Sequence edits in a minibinder directed at ribosomal protein uS8

A tyrosine projecting from a helix formed the centre of the modelled binding site on the target, small ribosomal subunit protein uS8 from Methanosphaerula palustris. All structures and binding outcomes described here were computational estimates, and none was measured.

Target sequence: MSRQNTIADAMSALKNAGDCGKPECILEPSSKLLGAMLRIMQDAGYIGSFDMIDDGRGGQFRVHLSGRINKCGAITPRYSVGLDELEYWETRYLPGKNFGLLILSTSRGVLTHNQARQNGIGGELLGFVY

Starting binder sequence: PPSLSELLDEFFAPRRNPRRVFRAARERGISLRDFGRLIAALDAGQADSPADVRLERAIEEIYREEYARAQ

This is the structural model for those sequences.
Amino acid sequence: MSRQNTIADAMSALKNAGDCGKPECILEPSSKLLGAMLRIMQDAGYIGSFDMIDDGRGGQFRVHLSGRINKCGAITPRYSVGLDELEYWETRYLPGKNFGLLILSTSRGVLTHNQARQNGIGGELLGFVY
Amino acid sequence: PPSLSELLDEFFAPRRNPRRVFRAARERGISLRDFGRLIAALDAGQADSPADVRLERAIEEIYREEYARAQ
């Protein structure tokens, strides 16, 4: 049985494991969307590597934690955000200009707010990390 | 009673169009940066300067006007 809002559950688990100082965290179920979000966080240095684990069901991600996440979470509902509106959401959820990332689902894939800005596109707001 | 942040989130939810609120804010010289910063500060219980109070009241007025038009 799949859980409602599995991205929010995964991001909460990631934050809680980081708060506890754990060296790794298991996130389930895996998904392409969650994997894309983890890739963004990895590329920005908020987490270490992660691996997909086939558990015979929905799969899992094993995420190596680096202690660099101060806060992260999903944003619900998934607000539609235009380019000219990004600054509102950035300043509302992130502690300062050029600090932290908003993560969006866009027509060109899952991007950060800076990447969305570079591509000239909006999207749906998924979450944040800083 | 619901906070301004809660009222705006209801207005901003899917199937609503927050563009009117954002446009009205810009027309009053309120940048979206100041708007977002205020909402973050209100959610943290840290929006108590006279300037923050004035900005909050301006945004409340915009919200109520745009909510009335959405009816």

That tyrosine, target Y88, was surrounded by binder F12, F22, L32, F35 and I39. Nearby, target R92 formed salt bridges with binder D9 and D43, while target D84, E85 and E87 made an acidic edge. All edits were to the 71-residue binder, and residues numbered 77 or higher belong to the target.

1. The first mutant combined P14->N, at a loop proline resting against target P77, with V21->F, at a helix 2 position lacking steady target contact. It was predicted to destabilize the complex greatly, and the starting design was retained. No reliable pose emerged, so the effects of loop flexibility and added bulk could not be separated.

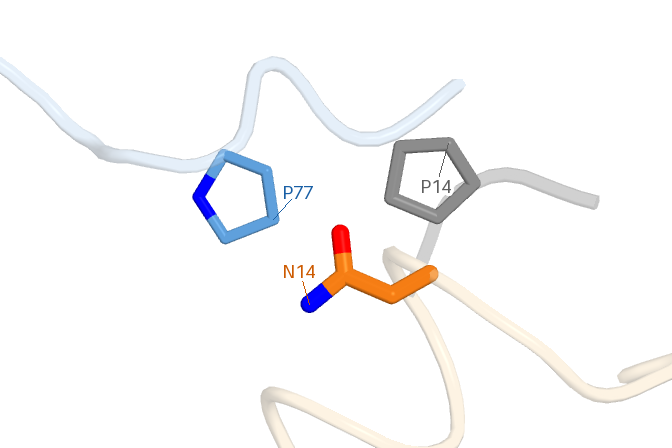
P14->N overlaid on the earlier pose near target P77, with the old side chain gray, the new one orange and target residues blue. Only one of the repeated predictions is pictured each time, with dashes for its possible hydrogen bonds; only those that persist from model to model count as bonds in the text.

2. L7->Q in helix 1 and P18->Q in helix 2 replaced residues that made no consistent target contact. A large stabilization was predicted, and this became the best design so far. Q18 hydrogen-bonded to the target S80 backbone and to W89, against which it also packed. Binder R15 gained salt bridges to D84 and E85, and D9 now bonded to Y79 through its own backbone. The reach of the Q18 amide probably helped, although a contribution from Q7 could not be excluded.

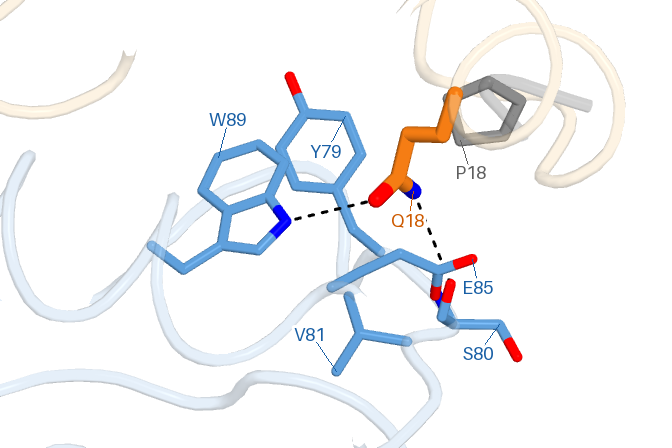
P18->Q with target Y79, S80, V81, E85 and W89.

3. F22->N and L32->F altered two residues lying against target Y88, with F22 also touching E85. The pair was predicted to be strongly destabilizing and was dropped. The binder could not be placed with confidence. Asparagine may have provided too little nonpolar surface, or phenylalanine too much bulk.

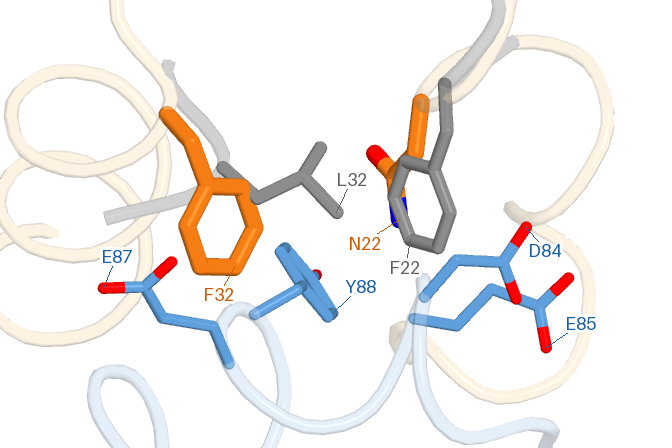
F22->N and L32->F on the earlier pose, near target E85 and Y88.

4. In helix 3, F35->V shortened a neighbour of target Y88, and G36->T replaced a glycine that grazed Y88, T91 and R92. Predicted stability of the complex fell sharply, and no dependable pose remained. Both new residues are beta-branched and might have weakened the helix, while threonine could also have crowded the target.

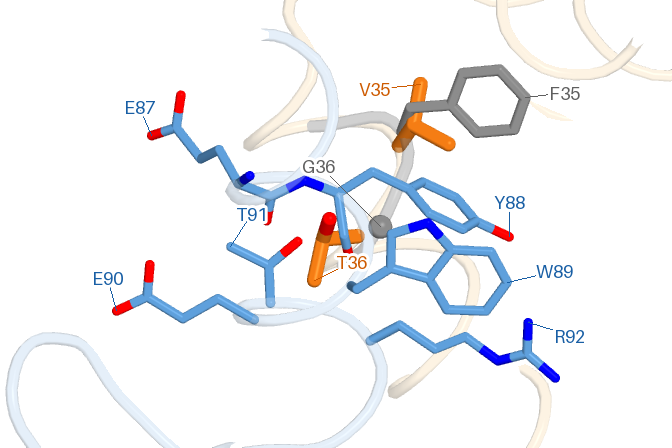
F35->V and G36->T on the earlier pose, near target Y88, T91 and R92.

5. Q18->V replaced the partner of target S80 and W89, and L32->H changed a contact with Y88. This mutant was predicted to destabilize the complex markedly. V18 lay against E85 instead, while H32 still touched Y88 and bonded to the D84 backbone. Binder R33 lost its hold on T91, as did I39 on Y88. The new bond apparently could not offset these losses.

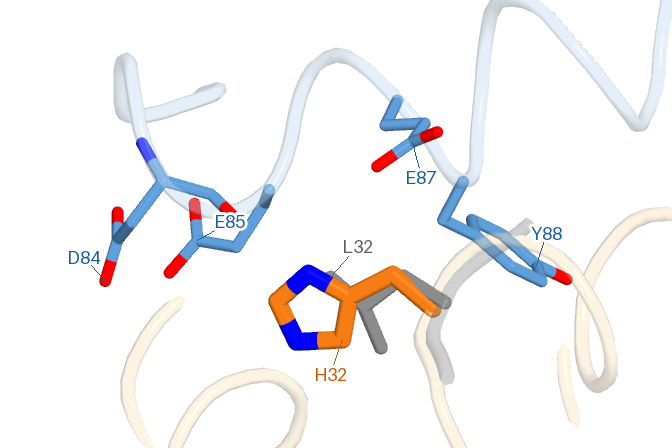
L32->H with target D84, E85, E87 and Y88.

6. R15->A replaced an arginine that touched target S80 and paired with D84 and E85, and R33->M replaced one lying along E87 and T91. The prediction was a large destabilization, with no trustworthy pose. Removing positive charge beside the target's acidic edge was a plausible cause.

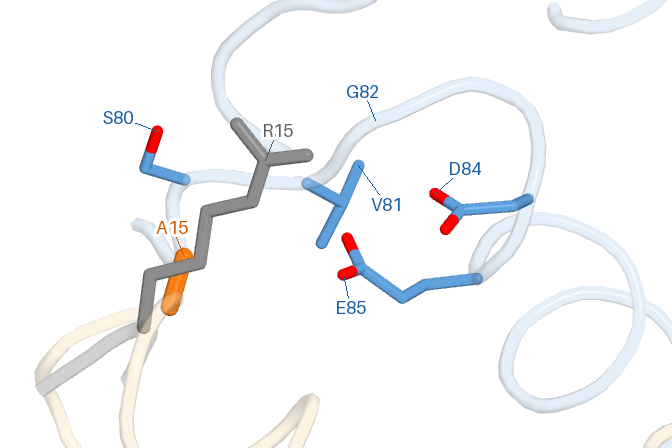
R15->A on the earlier pose, near target S80, D84 and E85.

7. R19->H and R37->M exchanged arginines that only brushed target E85 and T91, respectively. Together they were predicted to destabilize the complex severely. The new side chains remained peripheral, but the D9 bond to Y79 and the R15 bridge to D84 disappeared. These changes did not readily explain so large an effect, and weaker long-range attraction may have contributed.

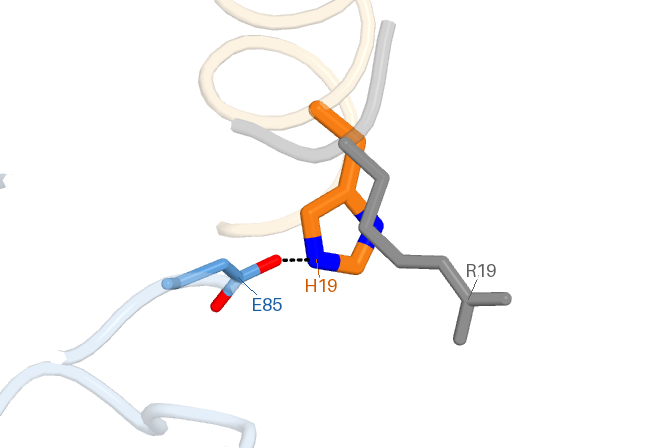
R19->H beside target E85.

8. Q18->T shortened the residue bonded to target S80 and W89, while F22->D replaced the ring covering E85 and Y88. Strong destabilization was predicted, and the binder's position became uncertain. Threonine probably lacked glutamine's reach, and aspartate would have brought negative charge close to E85.

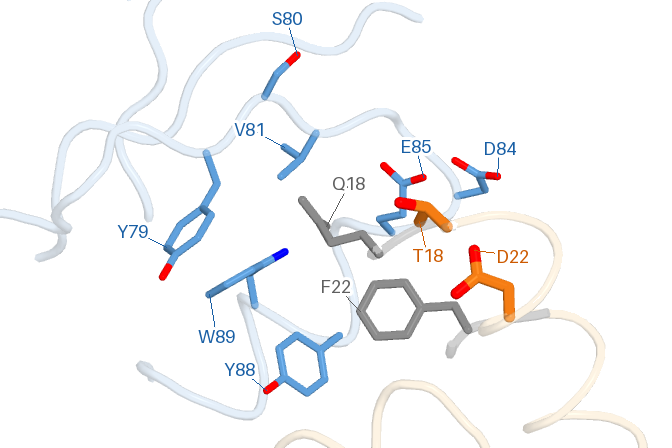
Q18->T and F22->D on the earlier pose, near target S80, E85, Y88 and W89.

9. P14->N in the loop was paired with Y67->L in helix 4. Neither old residue steadily touched the target in the best design so far. The edits were predicted to stabilize the complex, and both were carried forward. Neither new residue made a steady contact, and R15 lost its bridge to D84, so the contacts did not explain the gain. The result cast suspicion on V21->F in mutant 1, although the backgrounds differed.

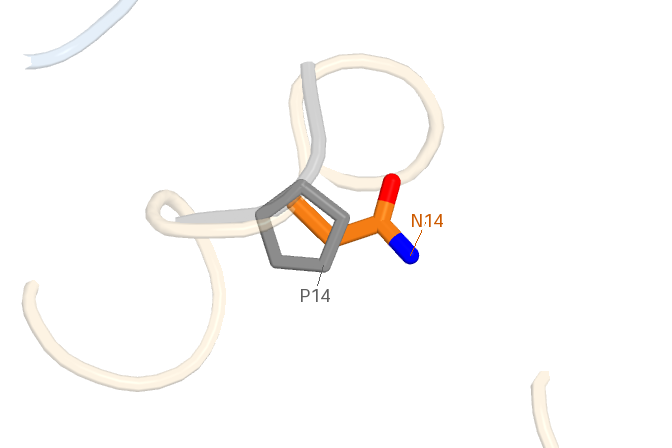
P14->N, with no target residue near enough to be drawn.

10. R19->E reversed a charge at the fringe of target E85, and L32->H replaced the leucine against Y88. The modelled complex was greatly destabilized and had no well-defined pose. Repulsion from E85 and poorer nonpolar packing were both possible reasons.

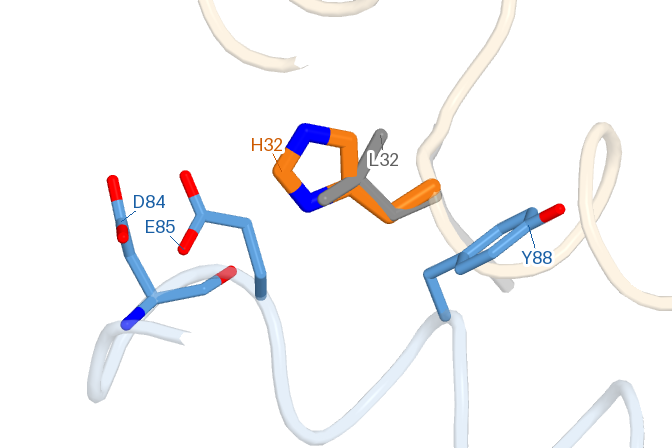
L32->H with target D84, E85 and Y88.

11. P1->G changed the binder's first residue, which had no steady target contact, and G36->A added a methyl group where glycine skimmed Y88, T91 and R92. The mutant was predicted to destabilize the complex substantially. A36 packed against Y88 and T91, but R33 stopped packing against T91, and A40 against R92. Even a methyl group may have wedged the helices apart, although this edit was not tested alone.

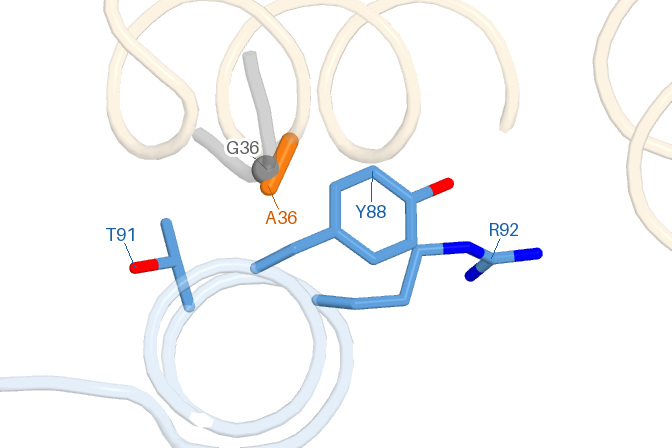
G36->A with target Y88, T91 and R92.

12. A13->S altered a light contact with target P77 and Y79, while L32->A trimmed a side chain flanking Y88. A steep loss of complex stability was predicted, without a reliable pose. Alanine at position 32 probably left a gap beside the tyrosine.

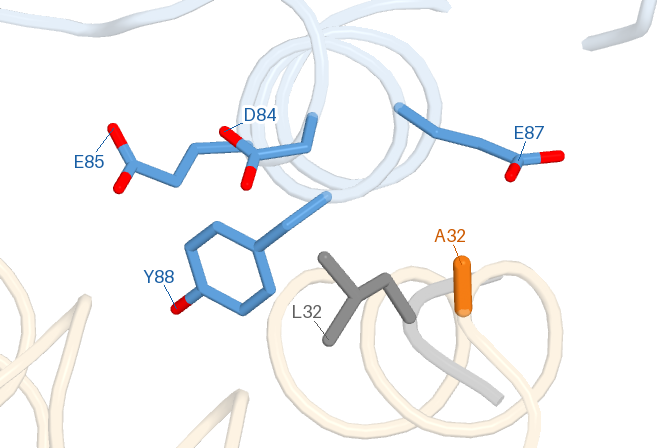
L32->A on the earlier pose, near target D84, E85, E87 and Y88.

13. R33->N replaced an arginine that paired with target E87 and touched T91, close to the like-charged K97. A40->P changed a helix 3 contact with R92. These edits were predicted to destabilize the complex. N33 kept only the packing against E87, P40 scarcely reached R92, and D43 lost its bridge to R92. The missing salt bridges and helix distortion by proline likely outweighed any relief of repulsion from K97.

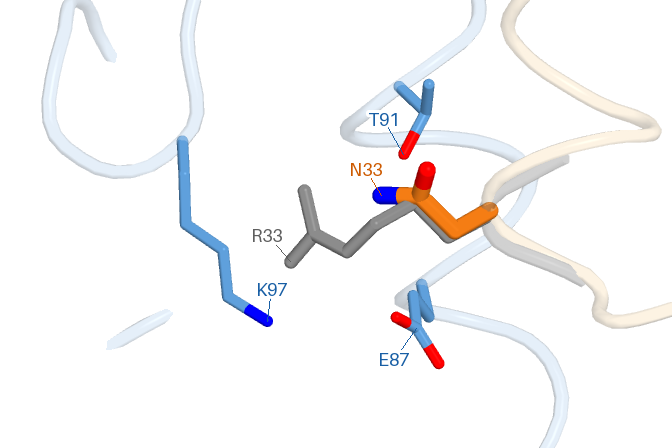
R33->N with target E87, T91 and K97.

14. F22->Y added a hydroxyl to the ring against target E85 and Y88, and D43->K reversed the charge of a partner of R92. The calculation indicated a large destabilization and left the pose unresolved. Lysine would be expected to repel R92, so tolerance of the hydroxyl alone remained unknown.

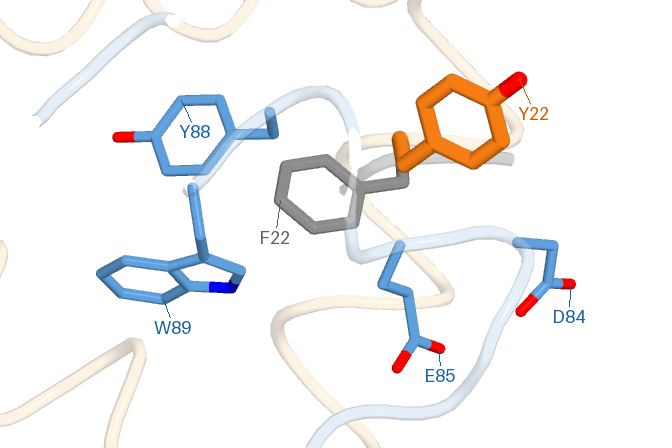
F22->Y on the earlier pose, near target D84, E85, Y88 and W89.

15. F12->M replaced the helix 1 ring nestled among target Y79, Y88 and W89, and Q18->L replaced the amide bonded to S80 and W89. Destabilization was predicted. M12 made only glancing contact with Y79 and Y88, L18 rested against E85, and binder S5 lost its bond to R92. Methionine probably filled the aromatic cluster less well, and leucine's side chain could not form hydrogen bonds.

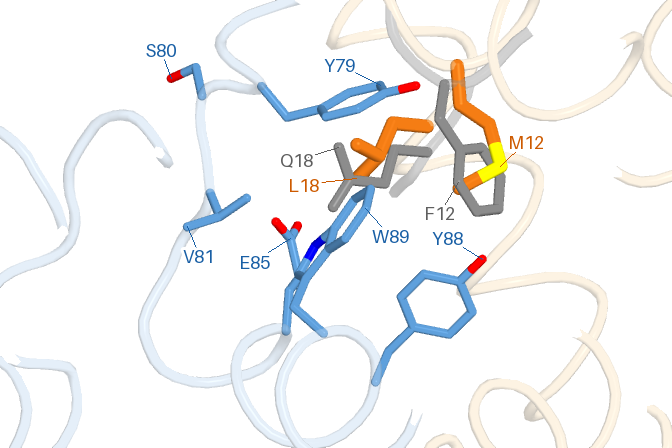
F12->M and Q18->L with target Y79, S80, E85, Y88 and W89.

16. R19->H changed a marginal contact with target E85, and G36->D placed a carboxylate where glycine lightly met Y88, T91 and R92. The combination was predicted to destabilize the complex greatly, and no convincing pose was found. As with threonine and alanine at position 36, crowding was plausible, perhaps compounded by a more negative binder surface.

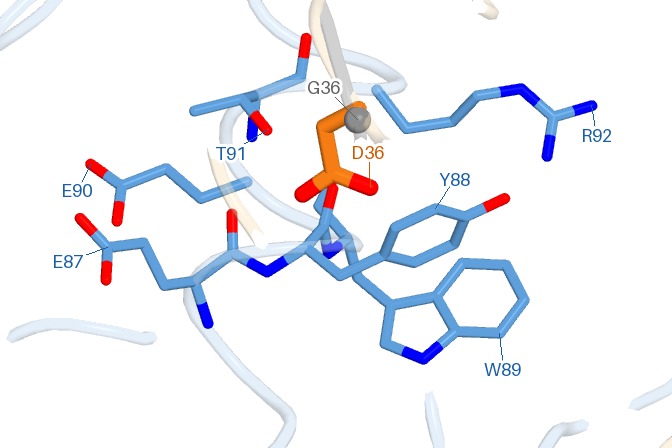
G36->D on the earlier pose, near target E87, Y88, T91 and R92.

The best design overall was mutant 9, carrying L7->Q, P14->N, P18->Q and Y67->L. Its interface was confidently modelled, and its complex was predicted to be far more stable than that of the starting design.

Final binder sequence: PPSLSEQLDEFFANRRNQRRVFRAARERGISLRDFGRLIAALDAGQADSPADVRLERAIEEIYREELARAQ

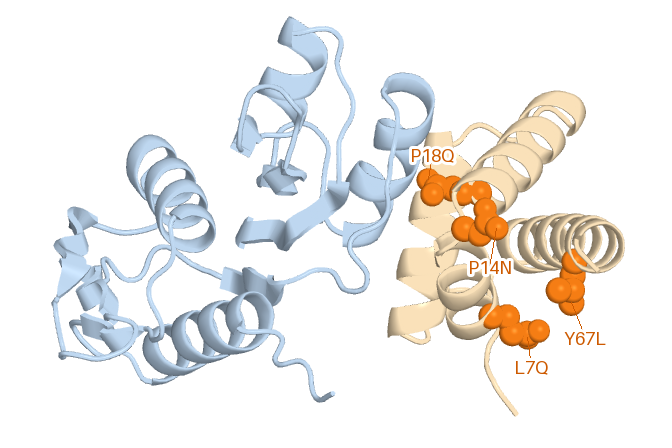
The final complex, with the target pale blue, the binder pale orange and side chains that differ from the start as orange spheres.

Because edits came in pairs, preferences at single positions remained inferences. The predictions favored a nonpolar cradle for target Y88, built from binder F12, F22, L32, F35 and I39, with F12 also reaching Y79 and W89 and glycine leaving room at position 36. Around it, they favored glutamine at 18 for hydrogen bonds to S80 and W89, arginines at 15 and 33 facing E85 and E87, and S5, D9, A40 and D43 around R92. They argued against resizing the cradle residues or making them polar, adding a side chain at 36, removing arginines near the acidic edge, and placing proline or positive charge opposite R92.